Biochemist: The target is an EthD family reductase from an unclassified Mesorhizobium.

Target sequence: MMIGACSFLRKKRHHDDAAFYSHWLNVHGPLAAQLHGVTQYLQSHFMADSPRTNDLARSLNVNGLAEMWFETEADREICYASEQEKVCDVDSLLFIGASARVVTDVTPVKRPPREPAKGKRVFLFNADGTRELRSAFRALSELPGITGITDHLVTKPGAEPTQEREAVRIAVSRIVTVGANEPRRLDRAQDILLAGAGNDVAVFDSTEHYLV

Starting minibinder: RRSRRERYDALRRAFDESPEATLRFARENLPPEEFKIFEQIFLASVRARAASGSSPSFREQAFEGLFDVHIS

The predicted pose of the binder on its target:
């Protein structure tokens, strides 16, 4: 069982969307990719205007998700105390208006390749983190064109933001991410994944960016 | 001895001159720990601008924030 640090990011009010995503990918990303102990680092840039992003997701008013994986909790704690984390924290003040961080137990149901997926969709489960998804995950893993499936069970839902920015309030118990070799493959994967789910799943259509 | 505004203006002039002038000014005016942080972020920003064919709006917003964090 690996450990995940998942950060939901909201840009600053009045900042340009393109500038936010460019700074995140091209400045913050390379700085954070230097963090020790991170075995995978992905950015999901949310597409609020996509017809595949639902109204619940839009209501959360977040621009993206950073996923960082660690082999152990001790590795995560060492990383967060590092000098490079201080650099990343300072940089975050330049472009992030609000954030929320959760710690997760990560199950790579289908381990993604070392490259960005051509399509990415992120599913946030509010209160149903205990819902049994094993058969759905088995079915998703067999679909043609699905390149990655990650199941995050939230273990620390109230990780504190840094002192210099507002907290995003997100009630999430489980994060499921699905990657595909083309975006349209995700529609079937979503149907399978949500067949047993309640109506309270936030669905973000997104692009995926691979940093580590 | 410079006021905050005077330091900001001087750093802005160094930024307008060159990346090298900016780093020289920052090295001379920040404690070593803060300079290392400034340097990493500044160089990452310069590298990103060169690679992307940079937007002036993006560069100005990022650099003004960096000034606020380190020169206040």
């Amino acid at each position: 069982m690996m450990i995940g640090a998942c950060s939901f990011l909201r840009k600053k009010r009045h900042h340009d969307d393109a500038a936010f995503y460019s700074h995140w990918l091209n400045v913050h990303g390379p700085l954070a990719a230097q963090l020790h102990g991170v075995t995978q680092y992905l950015q999901s840039h949310f597409m609020a205007d996509s017809p595949r992003t639902n109204d619940l997701a839009r209501s959360l008013n977040v621009n993206g998700l950073a996923e960082m994986w660690f082999e152990t909790e001790a590795d995560r704690e060492i990383c967060y105390a590092s000098e490079q984390e201080k650099v990343c924290d300072v940089d975050s003040l330049l472009f992030i208006g609000a954030s929320a961080r959760v710690v997760t137990d990560v199950t790579p149901v289908k381990r993604p390749p070392r490259e960005p997926a051509k399509g990415k969709r992120v599913f946030l489960f509010n209160a149903d983190g205990t819902r049994e998804l094993r058969s759905a995950f088995r079915a998703l893993s067999e679909l043609p064109g699905i390149t990655g499936i990650t199941d995050h069970l939230v273990t620390k839902p109230g990780a504190e933001p840094t002192q210099e920015r507002e907290a995003v309030r997100i009630a999430v118990s489980r994060i499921v991410t699905v990657g595909a070799n083309e975006p349209r493959r995700l529609d079937r994967a979503q149907d399978i994944l949500l067949a047993g789910a309640g109506n309270d799943v936030a669905v973000f259509d997104s692009t995926e960016h691979y940093l580590v | 001895r410079r006021s905050r505004r005077e330091r900001y203006d001087a750093l802005r002039r160094a930024f307008d001159e060159s990346p090298e002038a900016t780093l020289r000014f920052a090295r001379e005016n920040l404690p070593p720990e803060e300079f290392k942080i400034f340097e990493q972020i500044f160089l990452a920003s310069v590298r990103a601008r060169a690679a992307s064919g940079s937007s002036p709006s993006f560069r100005e917003q990022a650099f003004e924030g960096l000034f606020d964090v380190h020169i206040s």

Structural biologist: All structures and outcomes here come from prediction, so the rankings reflect computed interfaces rather than measured affinities.

Biochemist: The first mutation is H70F, in the binder's helix 4, where His70 only grazes the target's Val90. What happens?

Structural biologist: It is predicted to improve binding and becomes the baseline. Phe70 packs against Val90, probably because a nonpolar ring suits valine's methyl groups better than histidine does.

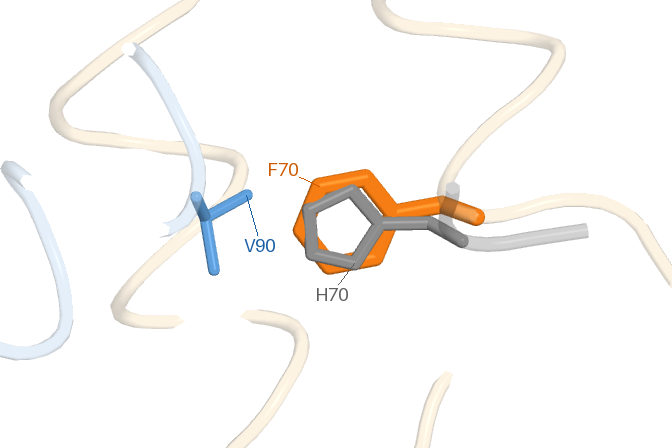
H70F beside target Val90, with the old side chain gray, the new one orange and the target residue blue. Throughout, dashed lines are the polar contacts of just the one model drawn; only those that persist from model to model count as bonds in the text.

Biochemist: What about I41T? Ile41, in helix 3, rests against target Val87, Val90 and Asp91.

Structural biologist: Predicted affinity falls sharply, and the binder cannot be placed reliably. Threonine is smaller and more polar, so it likely leaves the valines poorly covered.

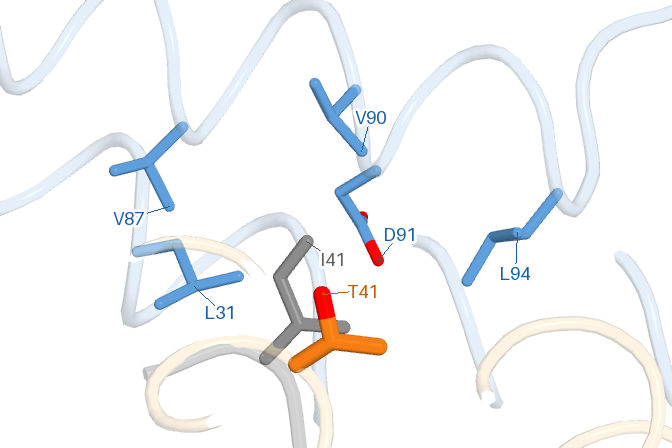
I41T laid onto the baseline pose, with target Leu31, Val87, Val90, Asp91 and Leu94.

Biochemist: And R2M with L66Q? Arg2 sits in a loop without lasting target contact, while Leu66, in helix 4, meets target Leu94.

Structural biologist: The pair comes out ahead in the prediction, and both are kept. Met2 makes no lasting contact either, and Gln66 just brushes Leu94. Elsewhere, binder Ser57 gains packing and a hydrogen bond with target Asp16, and binder Gln61 meets target Ala19. Helix 4 may settle differently, though neither mutation can be credited alone.

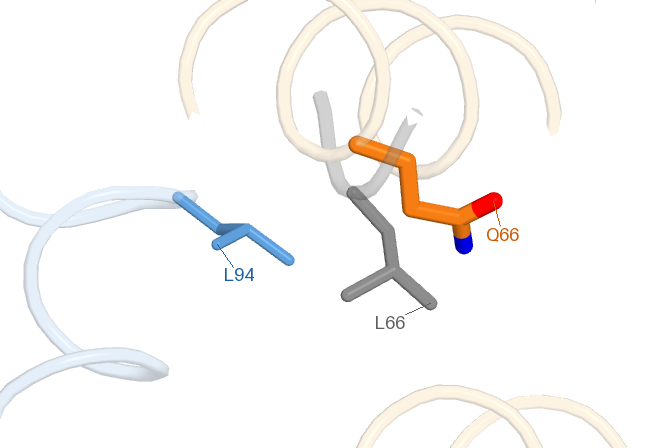
L66Q beside target Leu94.

Biochemist: How does S52H fare? Ser52, in helix 3, lightly touches target Asn26.

Structural biologist: It ranks lower, so the baseline stands. His52 packs against Asn26 and hydrogen-bonds to it, but binder Ser57 loses its hold on target Asp16. That loss may outweigh the gain.

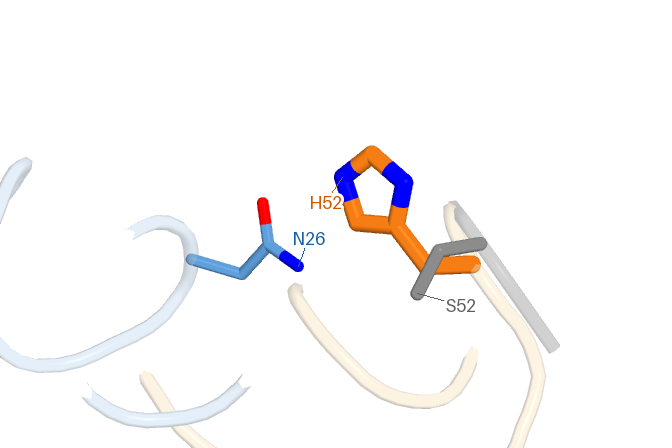
S52H beside target Asn26.

Biochemist: Take A44E with F70Y. Ala44, in helix 3, lies against target Leu31, and Phe70 against target Val90.

Structural biologist: This is expected to hurt greatly, and no dependable binding arrangement emerges. A carboxylate beside leucine or a hydroxyl near valine could be costly to bury, but the two effects cannot be separated.

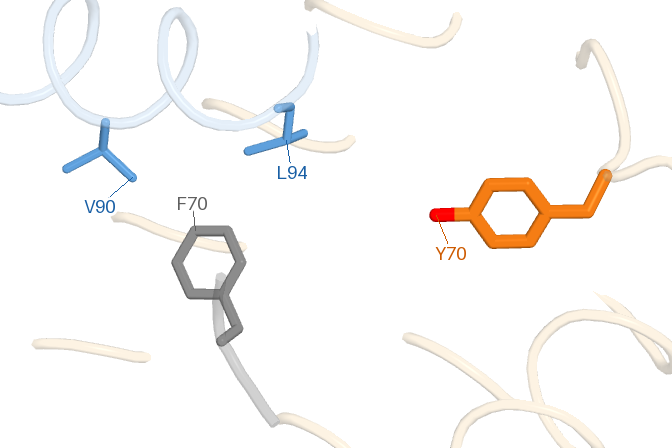
F70Y laid onto the baseline pose, with target Val90 and Leu94.

Biochemist: What of R49A with S52H? Arg49, also in helix 3, has no consistent target contact, and Ser52 grazes target Asn26.

Structural biologist: Predicted affinity rises, and both join the baseline. Ala49 has no consistent contact, while His52 again packs and hydrogen-bonds with Asn26. Binder Ser45 now meets target Val27, and binder Glu64 packs and hydrogen-bonds with target His14. Since S52H alone ranks lower, R49A makes the difference in this setting. Removing a long, charged side chain may let the helices seat better, though position 49's own contacts don't explain it.

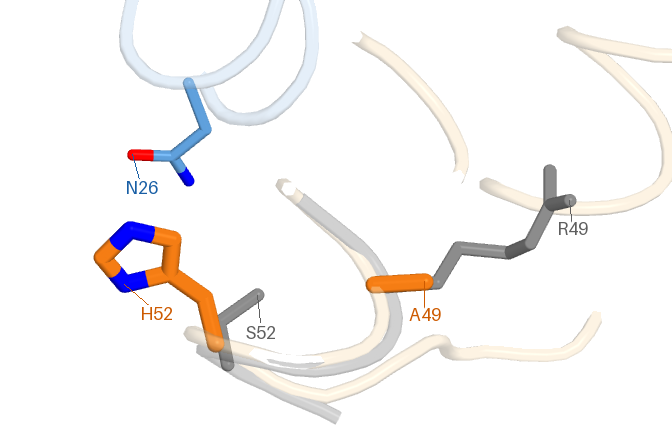
S52H and R49A, with target Asn26.

Biochemist: Next are A48N and G65M. Ala48, in helix 3, packs against target Asn26, and Gly65, in helix 4, skims target Leu94.

Structural biologist: The variant comes out far behind in the prediction. Asn48 hydrogen-bonds to Asn26 and also reaches target Val27, while Met65 lies against target His15 and Leu94. Binder Gln40 gains contacts too, but binder Ser45 leaves Val27, His52 loses its hydrogen bond, and Phe58 trades target His23 for Ala19. Larger side chains at these close positions may push the interface out of register.

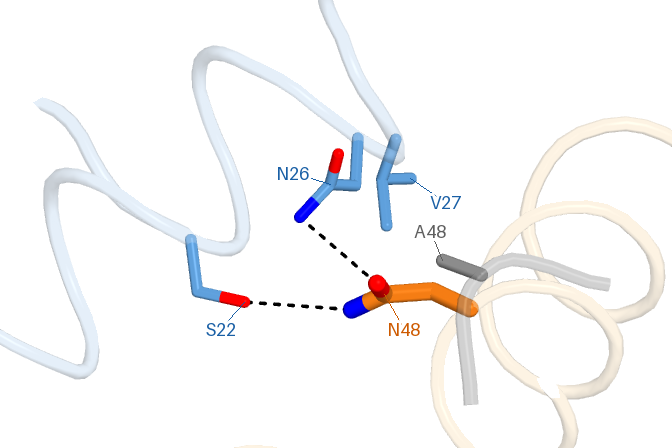
A48N with target Ser22, Asn26 and Val27.

Biochemist: And I37L with Q66E? Ile37, in helix 3, contacts target Lys86, Val87 and Val90, while Gln66 brushes target Leu94.

Structural biologist: They are predicted to impair binding severely, leaving the binder's placement uncertain. Leucine's different branching may fit the valines poorly, or glutamate's charge may be unwelcome near Leu94.

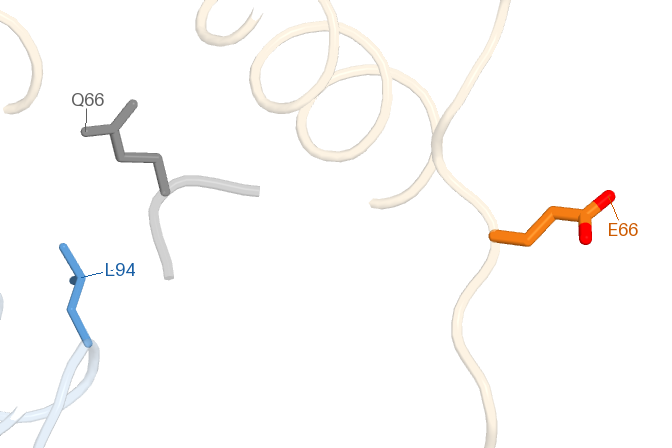
Q66E laid onto the baseline pose, beside target Leu94.

Biochemist: How about H52F with Q66L? His52 packs and hydrogen-bonds with target Asn26, and Gln66 hardly reaches target Leu94.

Structural biologist: Predicted binding is essentially unchanged, so the baseline stays. Phe52 keeps the packing without the hydrogen bond, and Leu66 rests on Leu94. Binder Gln61 gains a hydrogen bond to the backbone of target Ala19, while binder Ile41 and Glu64 lose target Val87 and His14, respectively. Gains and losses plausibly cancel.

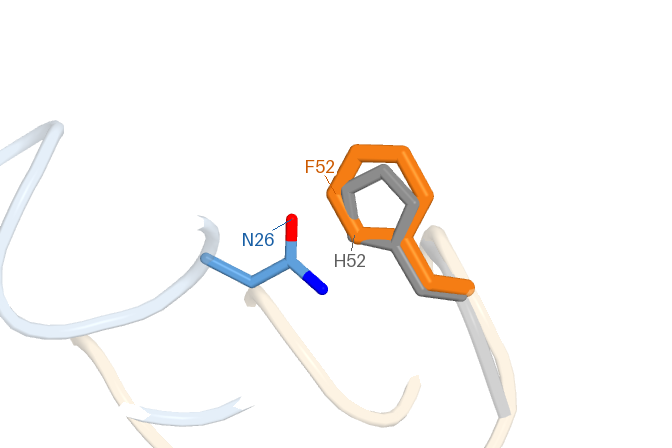
H52F beside target Asn26.

Biochemist: Consider Q61L and V69M, both in helix 4. Gln61 touches target His15 and Ala19, and Val69 touches target Leu93 and Leu94.

Structural biologist: Predicted affinity falls. Neither new residue keeps a stable target contact, and despite some gains elsewhere, binder Ile41, Ser45 and His52 lose interactions. Polar glutamine may suit the His15 region better, and compact valine the leucines, but either mutation could be responsible.

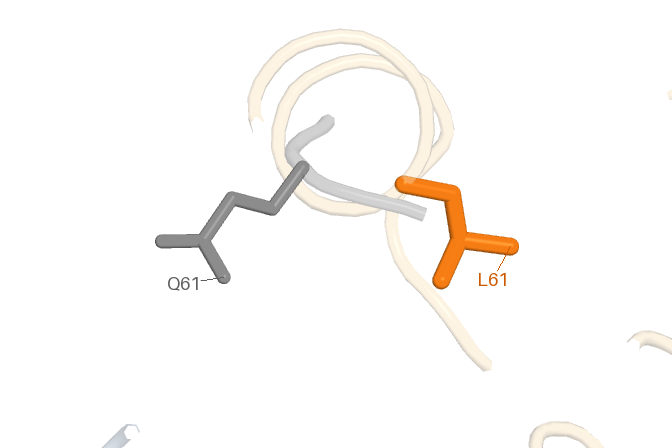
Q61L with the old binder laid onto the new pose and no target residue near enough to draw.

Biochemist: What does F70R do by itself? It replaces the ring lying on target Val90.

Structural biologist: It ranks far lower, with no trustworthy model of the complex. As a single mutation, it suggests that this spot favors a hydrophobic partner and accommodates arginine's charge poorly.

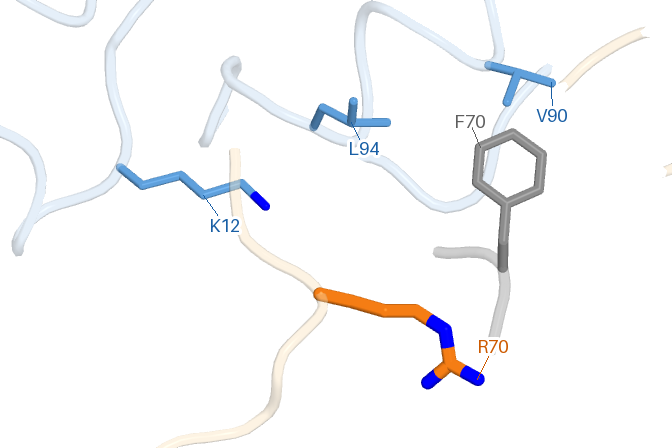
F70R laid onto the baseline pose, with target Lys12, Val90 and Leu94.

Biochemist: And H52S with Q61D? His52 hydrogen-bonds to target Asn26, and Gln61 lies against target His15 and Ala19.

Structural biologist: That pair is expected to hurt badly. Neither Ser52 nor Asp61 holds a target contact. Binder Gln40 and Gln66 gain interactions, but binder Phe58 leaves target Ser22 and His23, and binder Ser45 leaves target Val27. The shorter side chains may simply lack the reach.

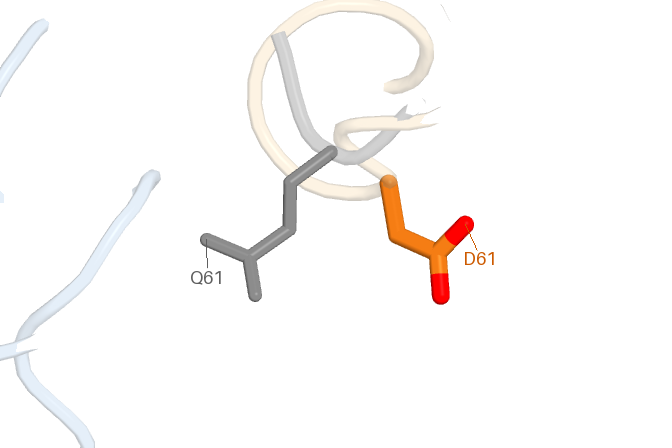
Q61D with the old binder laid onto the new pose and no target residue within drawing range.

Biochemist: Suppose H52S comes with G65M, changing the histidine on target Asn26 and the glycine that skims target Leu94.

Structural biologist: Predicted affinity falls steeply. Ser52 loses touch with the target, while Met65 contacts target His15, Leu94 and Phe95. Binder Phe58 loses target Val27, and binder Glu64 loses target His14. Both variants containing Met65 rank far lower, which hints at crowding, although neither isolates it.

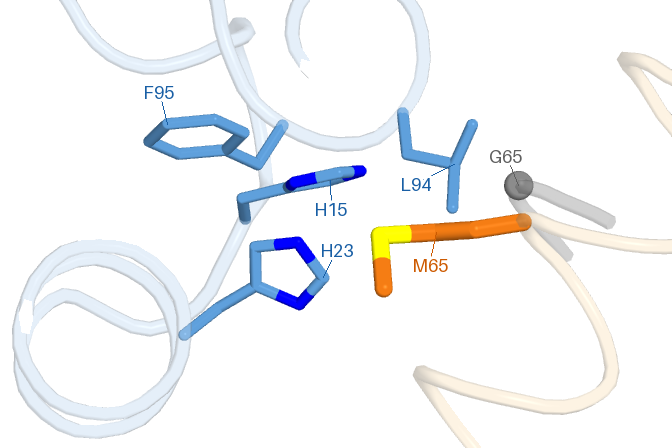
G65M with target His15, His23, Leu94 and Phe95.

Biochemist: What about H52L with Q61T? Again, His52 engages target Asn26, and Gln61 meets target His15 and Ala19.

Structural biologist: This comes out behind in the prediction. Leu52 only grazes target Ser22 and Asn26, and Thr61 keeps just Ala19. Binder Ser45 and Glu64 lose target Val27 and His14, respectively. A flat ring at 52 or a longer side chain at 61 probably fits better.

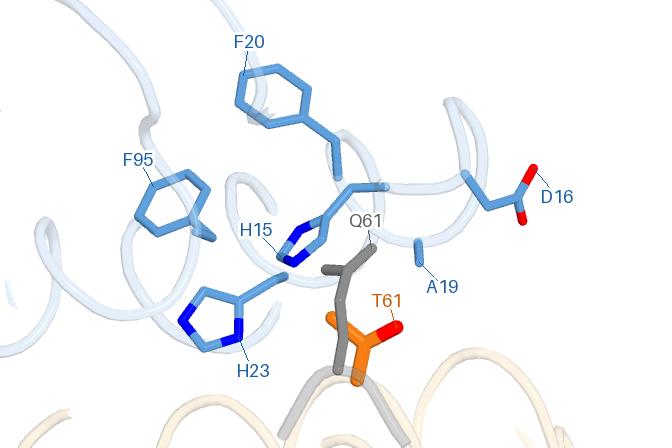
Q61T with target His15, Asp16, Ala19, Phe20, His23 and Phe95.

Biochemist: And A44K with F70S? Ala44 sits against target Leu31, and Phe70 against target Val90.

Structural biologist: They are predicted to impair binding greatly, and no convincing placement is found. Lysine may bring too much bulk and charge to Leu31, and serine may leave Val90 uncovered. Their separate contributions are unknown.

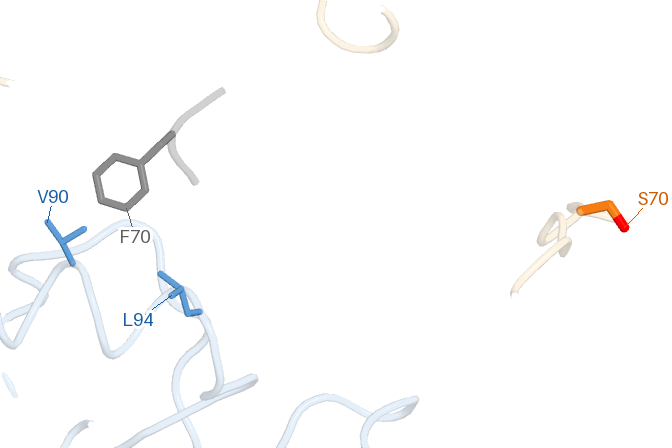
F70S laid onto the baseline pose, with target Val90 and Leu94.

Biochemist: Which design ranks highest overall?

Structural biologist: The one carrying R2M, R49A, S52H, L66Q and H70F. It ranks far higher than the start, with a confidently predicted interface.

Its sequence: RMSRRERYDALRRAFDESPEATLRFARENLPPEEFKIFEQIFLASVRAAAAHGSSPSFREQAFEGQFDVFIS

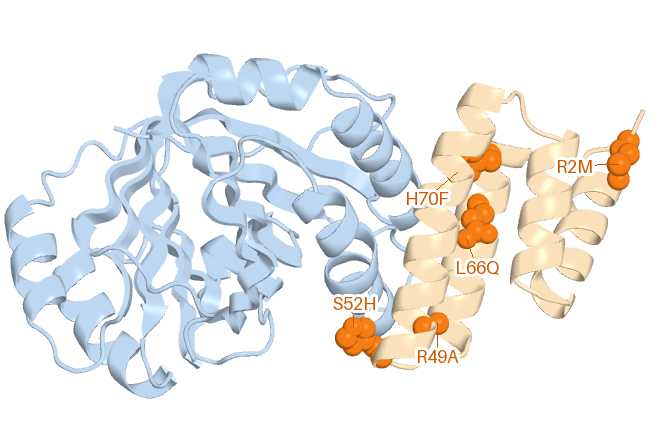
The final complex, with the target pale blue, the binder pale orange and side chains that differ from the start as orange spheres.

Biochemist: So what does this target want from a binder?

Structural biologist: The predictions favor hydrophobic cover for the target's Val87, Val90, Leu93 and Leu94, supplied by binder Ile37, Ile41, Val69 and Phe70. The evidence is cleanest at 41 and 70. They also favor small residues at binder positions 44, 48 and 65, although that rests on paired mutations.

On the more polar side, they favor a ring at binder position 52 against target Asn26, with alanine at binder position 49, and glutamine at 61 against target His15 and Ala19. Binder Glu64 adds hydrogen bonds to target His14 and His15, while binder Phe58 covers target Ser22, His23 and Val27.

The changes to avoid, by these predictions, are polar or charged groups on the hydrophobic patch, bulk where the helices approach closely, and shortened side chains at 52 and 61. A new contact is no guarantee of better predicted binding when others are lost along the way.